Scientist: The target is a DUF4232 domain-containing protein from unclassified Nonomuraea, with this sequence: MRRFTTATLVAGLLLAGGAAPALAGESAPVRRCSAAQLQVRLGTIDAGAGNRNAPLVFTNSSRTACTLYGHPGLIMIDKQGDTLRTRVRRTAGPKHRVTVKPGGSARTTLHWTVVETGAETACPSPARLLVIPPDERSYLNVPFDAGQVCDGGRLDVTPLA

The starting minibinder is: EENDYEYAKLEHKGKEYHINASYDDEDNEIGIYILQRSPKAGKPILFAASLKVDEDESEDDVYKNLFKKLSKDEIKELIDKLQ

In silico complex, binder last:
Amino acid sequence: MRRFTTATLVAGLLLAGGAAPALAGESAPVRRCSAAQLQVRLGTIDAGAGNRNAPLVFTNSSRTACTLYGHPGLIMIDKQGDTLRTRVRRTAGPKHRVTVKPGGSARTTLHWTVVETGAETACPSPARLLVIPPDERSYLNVPFDAGQVCDGGRLDVTPLA
Amino acid sequence: EENDYEYAKLEHKGKEYHINASYDDEDNEIGIYILQRSPKAGKPILFAASLKVDEDESEDDVYKNLFKKLSKDEIKELIDKLQ
Repeated sequence: MRRFTTATLVAGLLLAGGAAPALAGESAPVRRCSAAQLQVRLGTIDAGAGNRNAPLVFTNSSRTACTLYGHPGLIMIDKQGDTLRTRVRRTAGPKHRVTVKPGGSARTTLHWTVVETGAETACPSPARLLVIPPDERSYLNVPFDAGQVCDGGRLDVTPLA
Repeated sequence: EENDYEYAKLEHKGKEYHINASYDDEDNEIGIYILQRSPKAGKPILFAASLKVDEDESEDDVYKNLFKKLSKDEIKELIDKLQ
């Protein structure tokens, strides 16, 4: 395991220094959205039969268009600010690079169960959700009054669209 | 009972680190995030990586076995290299 991990890890971390923007002819590509350009909110929670679904909406609050591609990172936080066990499952689906104009939005759908599974007798009960935009190193922080998140704290998340 | 949560929090050289994972269904990979604990929002992620899931492993097995694949000592070594 380490041999596969080590090669991947070095490449991933060194990319934080960023490659110089490629000269793609006459125009620069639209840059990836930074956390500072975004506001995130949790939309209405739809509930049924122990299932919960809610949109997580990313709004570009900057004056510059930017792109989002893939899935956000998610970490559940309790009332004391400590992380809770969080098992993020990035569901399959079409991935598209979404250009988000100033004032525009992109979203993902969160799904979780409030029903204990297997031998579970307690599930994480978050107060907040740290949201990491794709390929970013910073978080946004949103209220997450989700009740409990069972199956070991599993959050299913769709690609941003 | 899983030991994932015990490995999700680890103390190293007087600092507390949190490890979180995500599974990418389409690419059959697991993403790993290591962050230094902070009550403040917006703290950067120290490290992110992807691991290929073994061909005979289900998603549930990956989460159950995550810290068998990447031990506490290996995580501490990685933190030291990145600091």

Colleague: The structures and binding effects here are all model predictions, so experiments might show something different.

Scientist: The first variant changes binder Tyr33 to Glu. The tyrosine hydrogen bonds to the target's Arg90. What happens?

Colleague: Predicted affinity decreases, and the binder has no reliable placement, so there are no new contacts to describe. Glu might seem a natural partner for arginine, but this position also lies near the target's Ile132, where a short, charged side chain is probably a poor substitute for a ring.

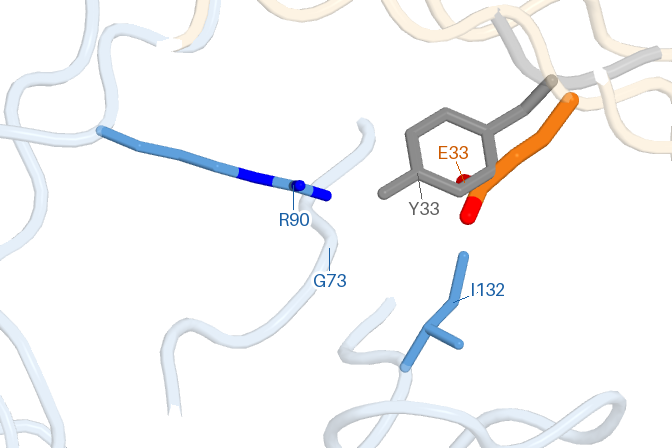
Binder Tyr33 to Glu near target Gly73, Arg90 and Ile132, with the old side chain gray, the new one orange and target residues blue. Here and below, any dashes link polar atoms that lie close in one sampled model; only those that persist from model to model count as bonds in the text.

Scientist: What about Asn20 to Thr, Gly42 to Ser and Glu77 to Lys together? Asn20 rests against target Ile75, Gly42 grazes target Ser138 and Tyr139, and Glu77 has no lasting contact.

Colleague: The modelled interaction is about the same, so the starting design remains the template. Thr20 keeps Ile75 and hydrogen bonds to the target's Thr86 backbone, while Ser42 meets Tyr139. The binder moves, and the added contacts bring no evident net benefit.

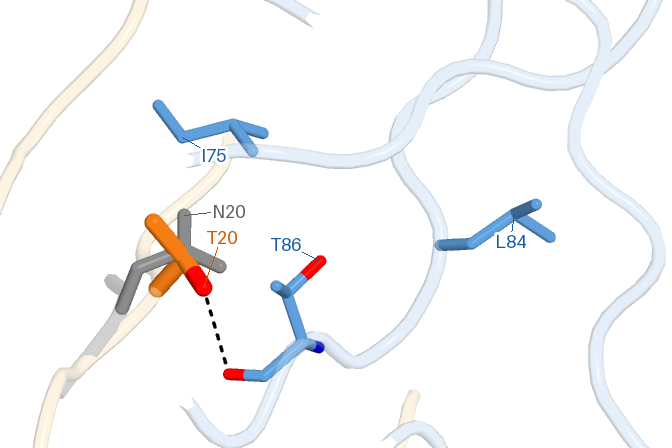
Binder Asn20 to Thr, with target Ile75, Leu84 and Thr86.

Scientist: Suppose we change Tyr5 to Phe and Leu46 to Met. Tyr5 lies against target Leu84 and Arg85, while Leu46 holds no consistent contact.

Colleague: Predicted affinity hardly changes, and neither is kept. With the binder repositioned, Phe5 touches only Arg85, and Met46 brushes target Arg137. The tyrosine's hydroxyl seems dispensable.

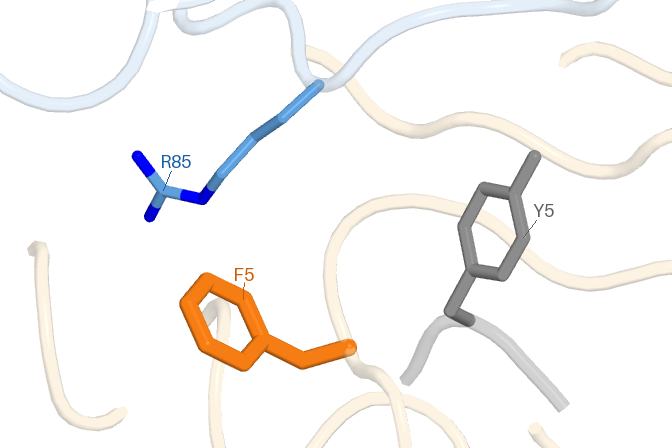
Binder Tyr5 to Phe beside target Arg85, with the old binder laid onto the new pose.

Scientist: Next come Asp4 to Glu and Pro44 to Val, both in loops. Asp4 forms a salt bridge with target Arg85, and Pro44 sits against target Arg137.

Colleague: That pair is computed to be unfavorable, and we drop it. The binding arrangement becomes uncertain. Glu preserves the charge with a longer reach, whereas Val removes proline's backbone constraint, but this variant cannot separate their effects.

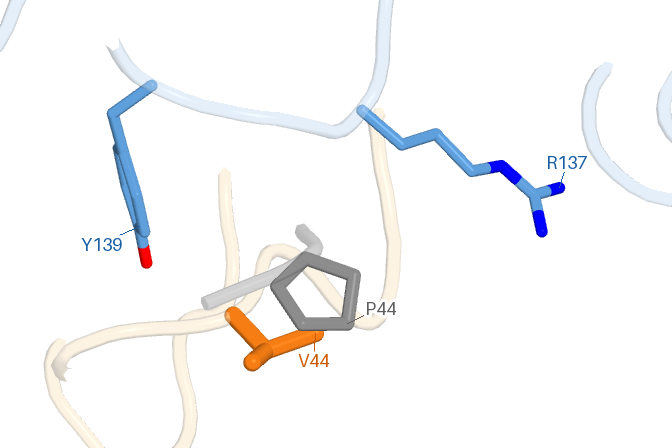
Binder Pro44 to Val near target Arg137 and Tyr139, with the variant laid onto the earlier design's pose.

Scientist: And Gly42 to Ser alone, where the glycine only skims the target's Ser138 and Tyr139?

Colleague: It is computed to be neutral, so the template stands. Ser42 lightly touches target Tyr139 and Leu140. As the binder resettles, its Tyr33 trades the Arg90 hydrogen bond for contact with Ile75, and its Arg37 loses a salt bridge to target Asp82. Those polar links appear replaceable.

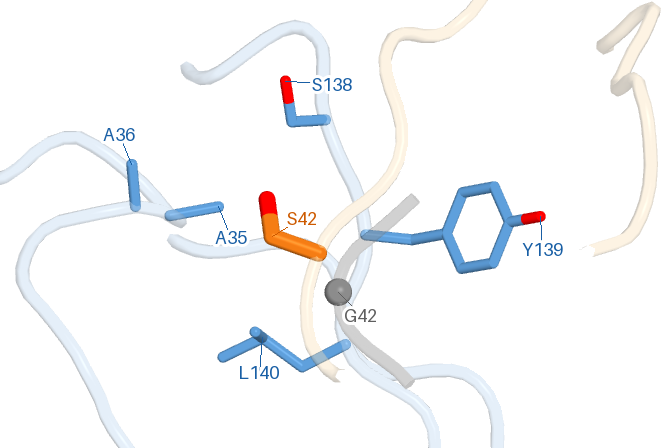
Binder Gly42 to Ser near target Ser138, Tyr139 and Leu140, with the old binder laid onto the new pose.

Scientist: How does Pro44 to Val fare by itself, replacing the ring that lies against target Arg137?

Colleague: The modelled interaction gets weaker, again without a dependable placement. This mutation is therefore enough to account for the earlier pair's result. Proline probably shapes the loop leading into the binder's fourth strand, which makes a backbone hydrogen bond with Arg137. We keep the proline.

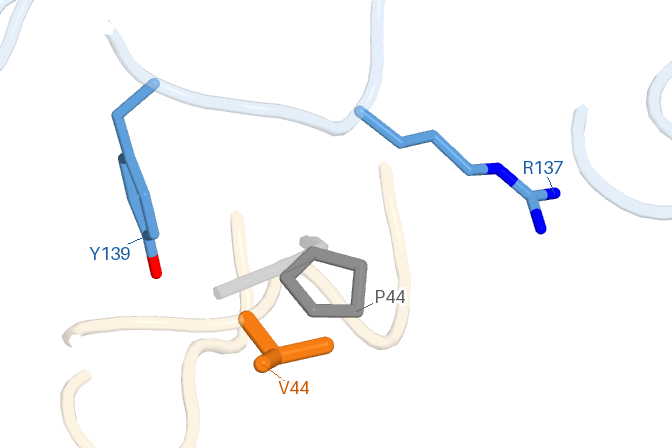
Binder Pro44 to Val beside target Arg137 and Tyr139, with the variant laid onto the earlier design's pose.

Scientist: Now take Pro39 to Arg with Phe47 to Val. Pro39 just reaches target Gly81, and Phe47 leans on target Leu13.

Colleague: There is little change in predicted affinity, and both are set aside. Neither new residue maintains a target contact, and binder Ile45 stops nestling against Arg137 as the binder moves. The hydrophobic contact with Leu13 apparently contributes little.

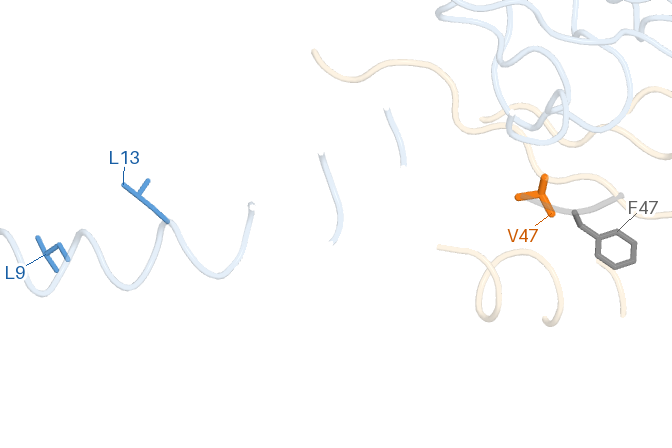
Binder Phe47 to Val, with target Leu9 and Leu13.

Scientist: What of Ser22 to Gln and Gly42 to Glu? Ser22, on the second strand, touches target Val88 and Arg90, and Gly42 has its faint contact with Ser138 and Tyr139.

Colleague: Predicted affinity increases, and this becomes the template. Gln22 keeps Val88 and hydrogen bonds to the target's Leu74 backbone, while Glu42 makes no persistent contact. The binder also repositions: its Glu6 gains salt bridges with target Arg87 and Arg89, and its Tyr23 loses a backbone hydrogen bond with Val88. Glutamine's longer reach is a plausible cause, although the mutations aren't separated.

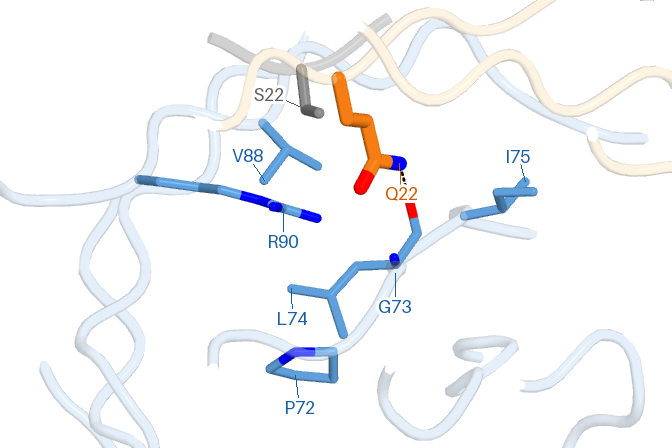
Binder Ser22 to Gln among target Leu74, Ile75, Val88 and Arg90.

Scientist: On that template, consider Tyr7 to Ile and Lys43 to Leu. Tyr7 contacts target Leu84 and Arg85, and Lys43 grazes Tyr139.

Colleague: Computed binding stays level, so neither carries forward. Ile7 loses hold of the target, while the Leu43 backbone hydrogen bonds to Tyr139. Binder Asp4 and Glu6 lose their salt bridges to Arg85 and Arg87, respectively, and binder Glu59 picks up Arg87. Gains and losses may cancel.

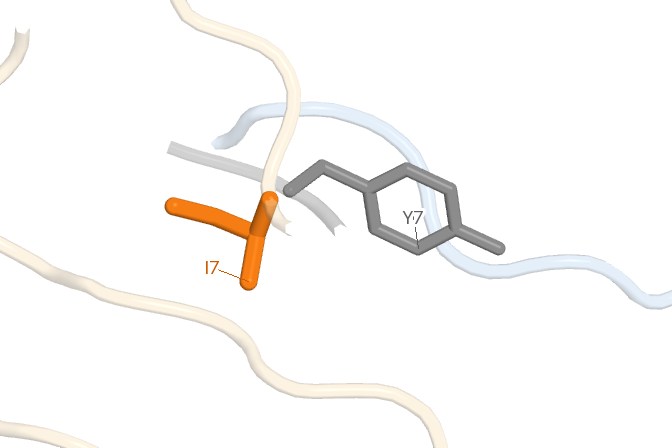
Binder Tyr7 to Ile, with the old binder laid onto the new pose and no target residue close enough to draw.

Scientist: Then there is Glu6 to Arg, with Ser50 to His and Leu51 to Ile. Glu6 pairs with target Arg87 and Arg89, and the other two have no regular contact.

Colleague: The modelled interaction is essentially unchanged, and the template stays. Arg6 only brushes target Arg87 and Val88, His50 skims Arg137, and Ile51 stays clear. Reversing a charge beside arginines might be expected to hurt, but the binder adjusts and its Asp24 finds the target's Asp135 backbone, which may compensate.

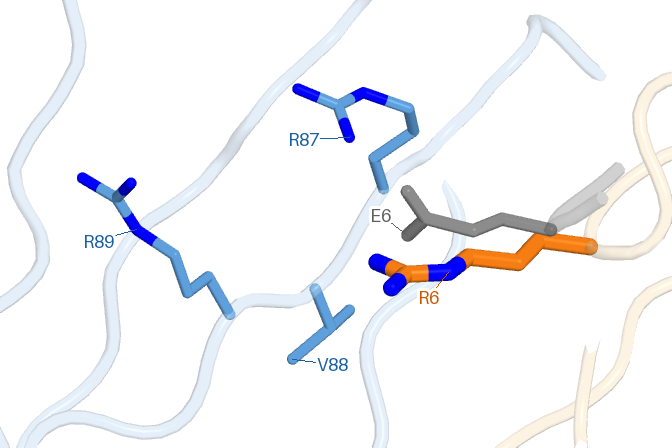
Binder Glu6 to Arg, facing target Arg87, Val88 and Arg89.

Scientist: How about Ala48 to Ile, Ser50 to Thr and Glu77 to Lys? Of these, only Ala48 reaches the target, just touching Arg137.

Colleague: Together they are predicted to stabilize the complex, and all three join the template. Ile48 lies against Arg137, while Thr50 and Lys77 form no stable contacts. In the altered fit, binder Leu46 meets Ser138 and Tyr139, and the Pro44 backbone hydrogen bonds to Tyr139. Ile may cover the nonpolar part of the arginine better, and both Ile and Thr suit strands, but none can be credited individually.

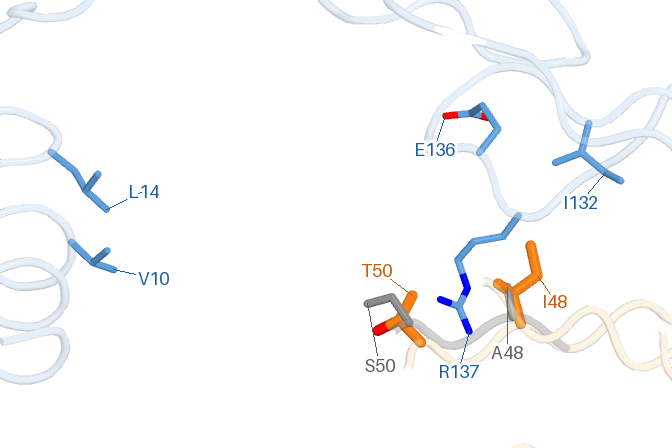
Binder Ala48 to Ile and Ser50 to Thr, with target Ile132, Glu136 and Arg137.

Scientist: What does Asn20 to His do alone? At this stage Asn20 hydrogen bonds to the backbone of target Thr86.

Colleague: The modelled interaction gets stronger, so His20 is carried forward. It rests on target Ile75 and hydrogen bonds to Thr83. Its ring probably suits this mixed surface by offering both a flat face and polar nitrogens. The smaller Thr also touched Ile75 earlier, but bonded to Thr86, in a variant with no predicted gain.

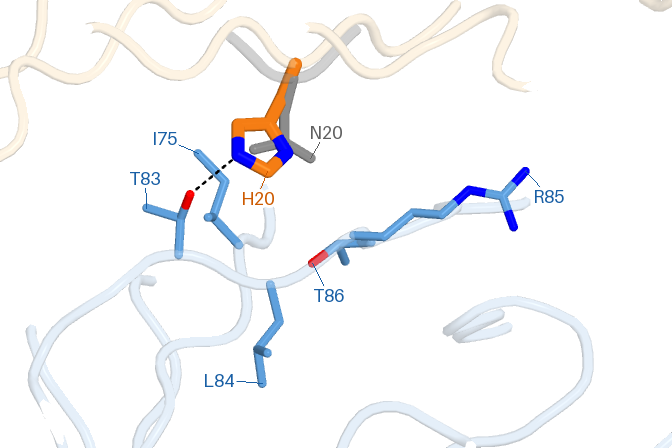
Binder Asn20 to His near target Ile75, Thr83 and Thr86.

Scientist: Take Asp4 to Asn with Tyr7 to Thr. Both old residues lie against target Arg85, and Asp4 also forms a salt bridge with it.

Colleague: This is predicted to destabilize the complex, so we keep the template. Asn4 disengages and Thr7 touches target Thr83. Binder Glu6 switches to Arg85, abandoning Arg87 and Arg89. Removing both the charge and the ring may leave this arginine-rich stretch poorly covered, though either mutation could be responsible.

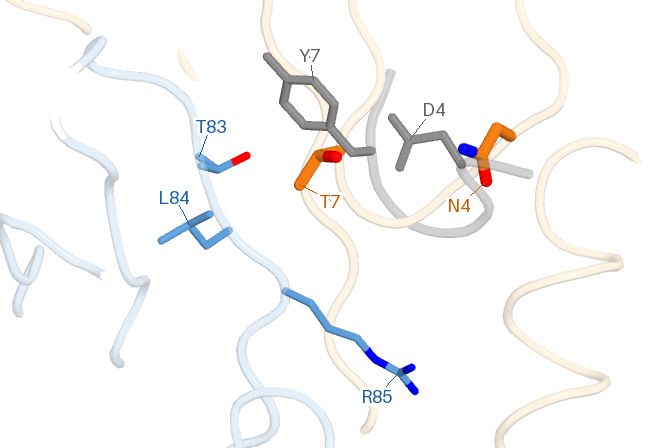
Binder Tyr7 to Thr and Asp4 to Asn near target Thr83, Leu84 and Arg85, with the old binder laid onto the new pose.

Scientist: And Glu6 to Gln with Tyr33 to Leu? Glu6 bridges to target Arg87 and Arg89, and Tyr33 now covers target Gly73, Ile75 and Ile132.

Colleague: Predicted affinity holds steady, and neither is adopted. Gln6 stays against Arg87 without the salt bridges, again suggesting that this charge is optional. Leu33 retains both isoleucines. Given the earlier result with Glu, position 33 seems to need hydrophobic bulk more than tyrosine specifically.

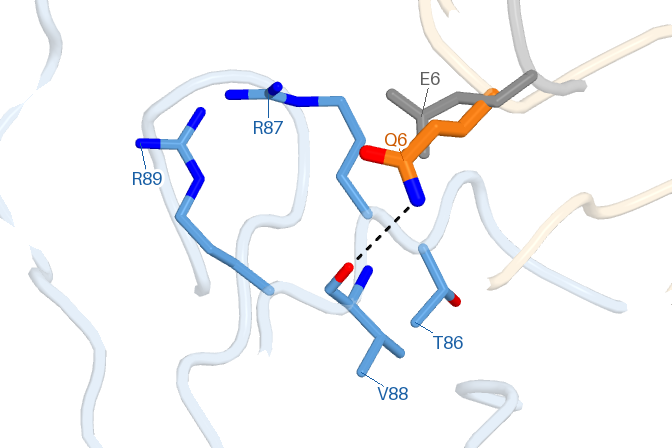
Binder Glu6 to Gln, with target Arg87, Val88 and Arg89.

Scientist: What about Tyr23 to Phe with Lys43 to Leu? The Tyr23 backbone hydrogen bonds to target Arg90, and Lys43 only skims Tyr139.

Colleague: Predicted affinity increases by a large margin, and both are kept. Phe23 just brushes Arg90, while Leu43 settles against Tyr139. With the binder reseated, its Pro44 meets target Leu130 and its Arg37 hydrogen bonds to the Gln80 backbone, although its Glu26 approaches the similarly charged Asp135. Leucine plausibly suits the hydrophobic patch better than lysine. However, it brought no predicted gain alongside Ile7, so Phe23 or the newer template may matter too.

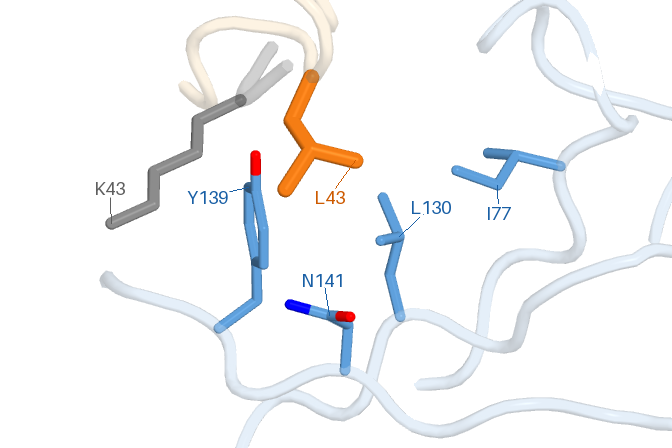
Binder Lys43 to Leu among target Ile77, Leu130, Tyr139 and Asn141.

Scientist: Which design comes out best overall?

Colleague: That last variant, whose predicted binding is far stronger than the starting design's, with a confidently modelled interface. It carries His20, Gln22, Phe23, Glu42, Leu43, Ile48, Thr50 and Lys77: EENDYEYAKLEHKGKEYHIHAQFDDEDNEIGIYILQRSPKAELPILFIATLKVDEDESEDDVYKNLFKKLSKDEIKKLIDKLQ

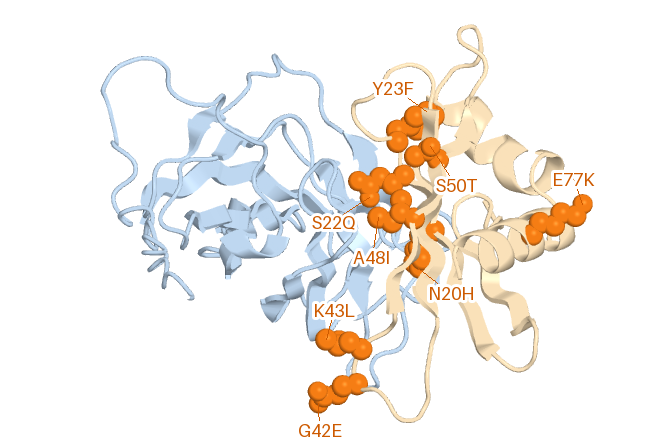
The whole final complex, with the target pale blue, the binder pale orange and side chains that differ from the start as orange spheres.

Scientist: So what does this target want from a binder?

Colleague: The predictions favor hydrophobic cover for the target's Ile75, Leu130, Ile132 and Tyr139. On the binder, that means Tyr or Leu at 33, Pro at 44, and aliphatic side chains at 35, 43 and 46, with Ile48 against target Arg137. On the second strand, they favor side chains that both make close contact and hydrogen bond: His20 to target Thr83, and Gln22 to the Leu74 backbone. Of the retained mutations, only His20 shows its predicted benefit in isolation.

Around this core, binder Asp4, Glu6, Asp25 and Glu59 pair with the target's Arg85, Arg87, Arg89, Arg90 and Lys95, though the charge at position 6 looks optional. The predictions argue against Glu at 33, Val at 44, and replacing Asp4 and Tyr7 together with Asn and Thr.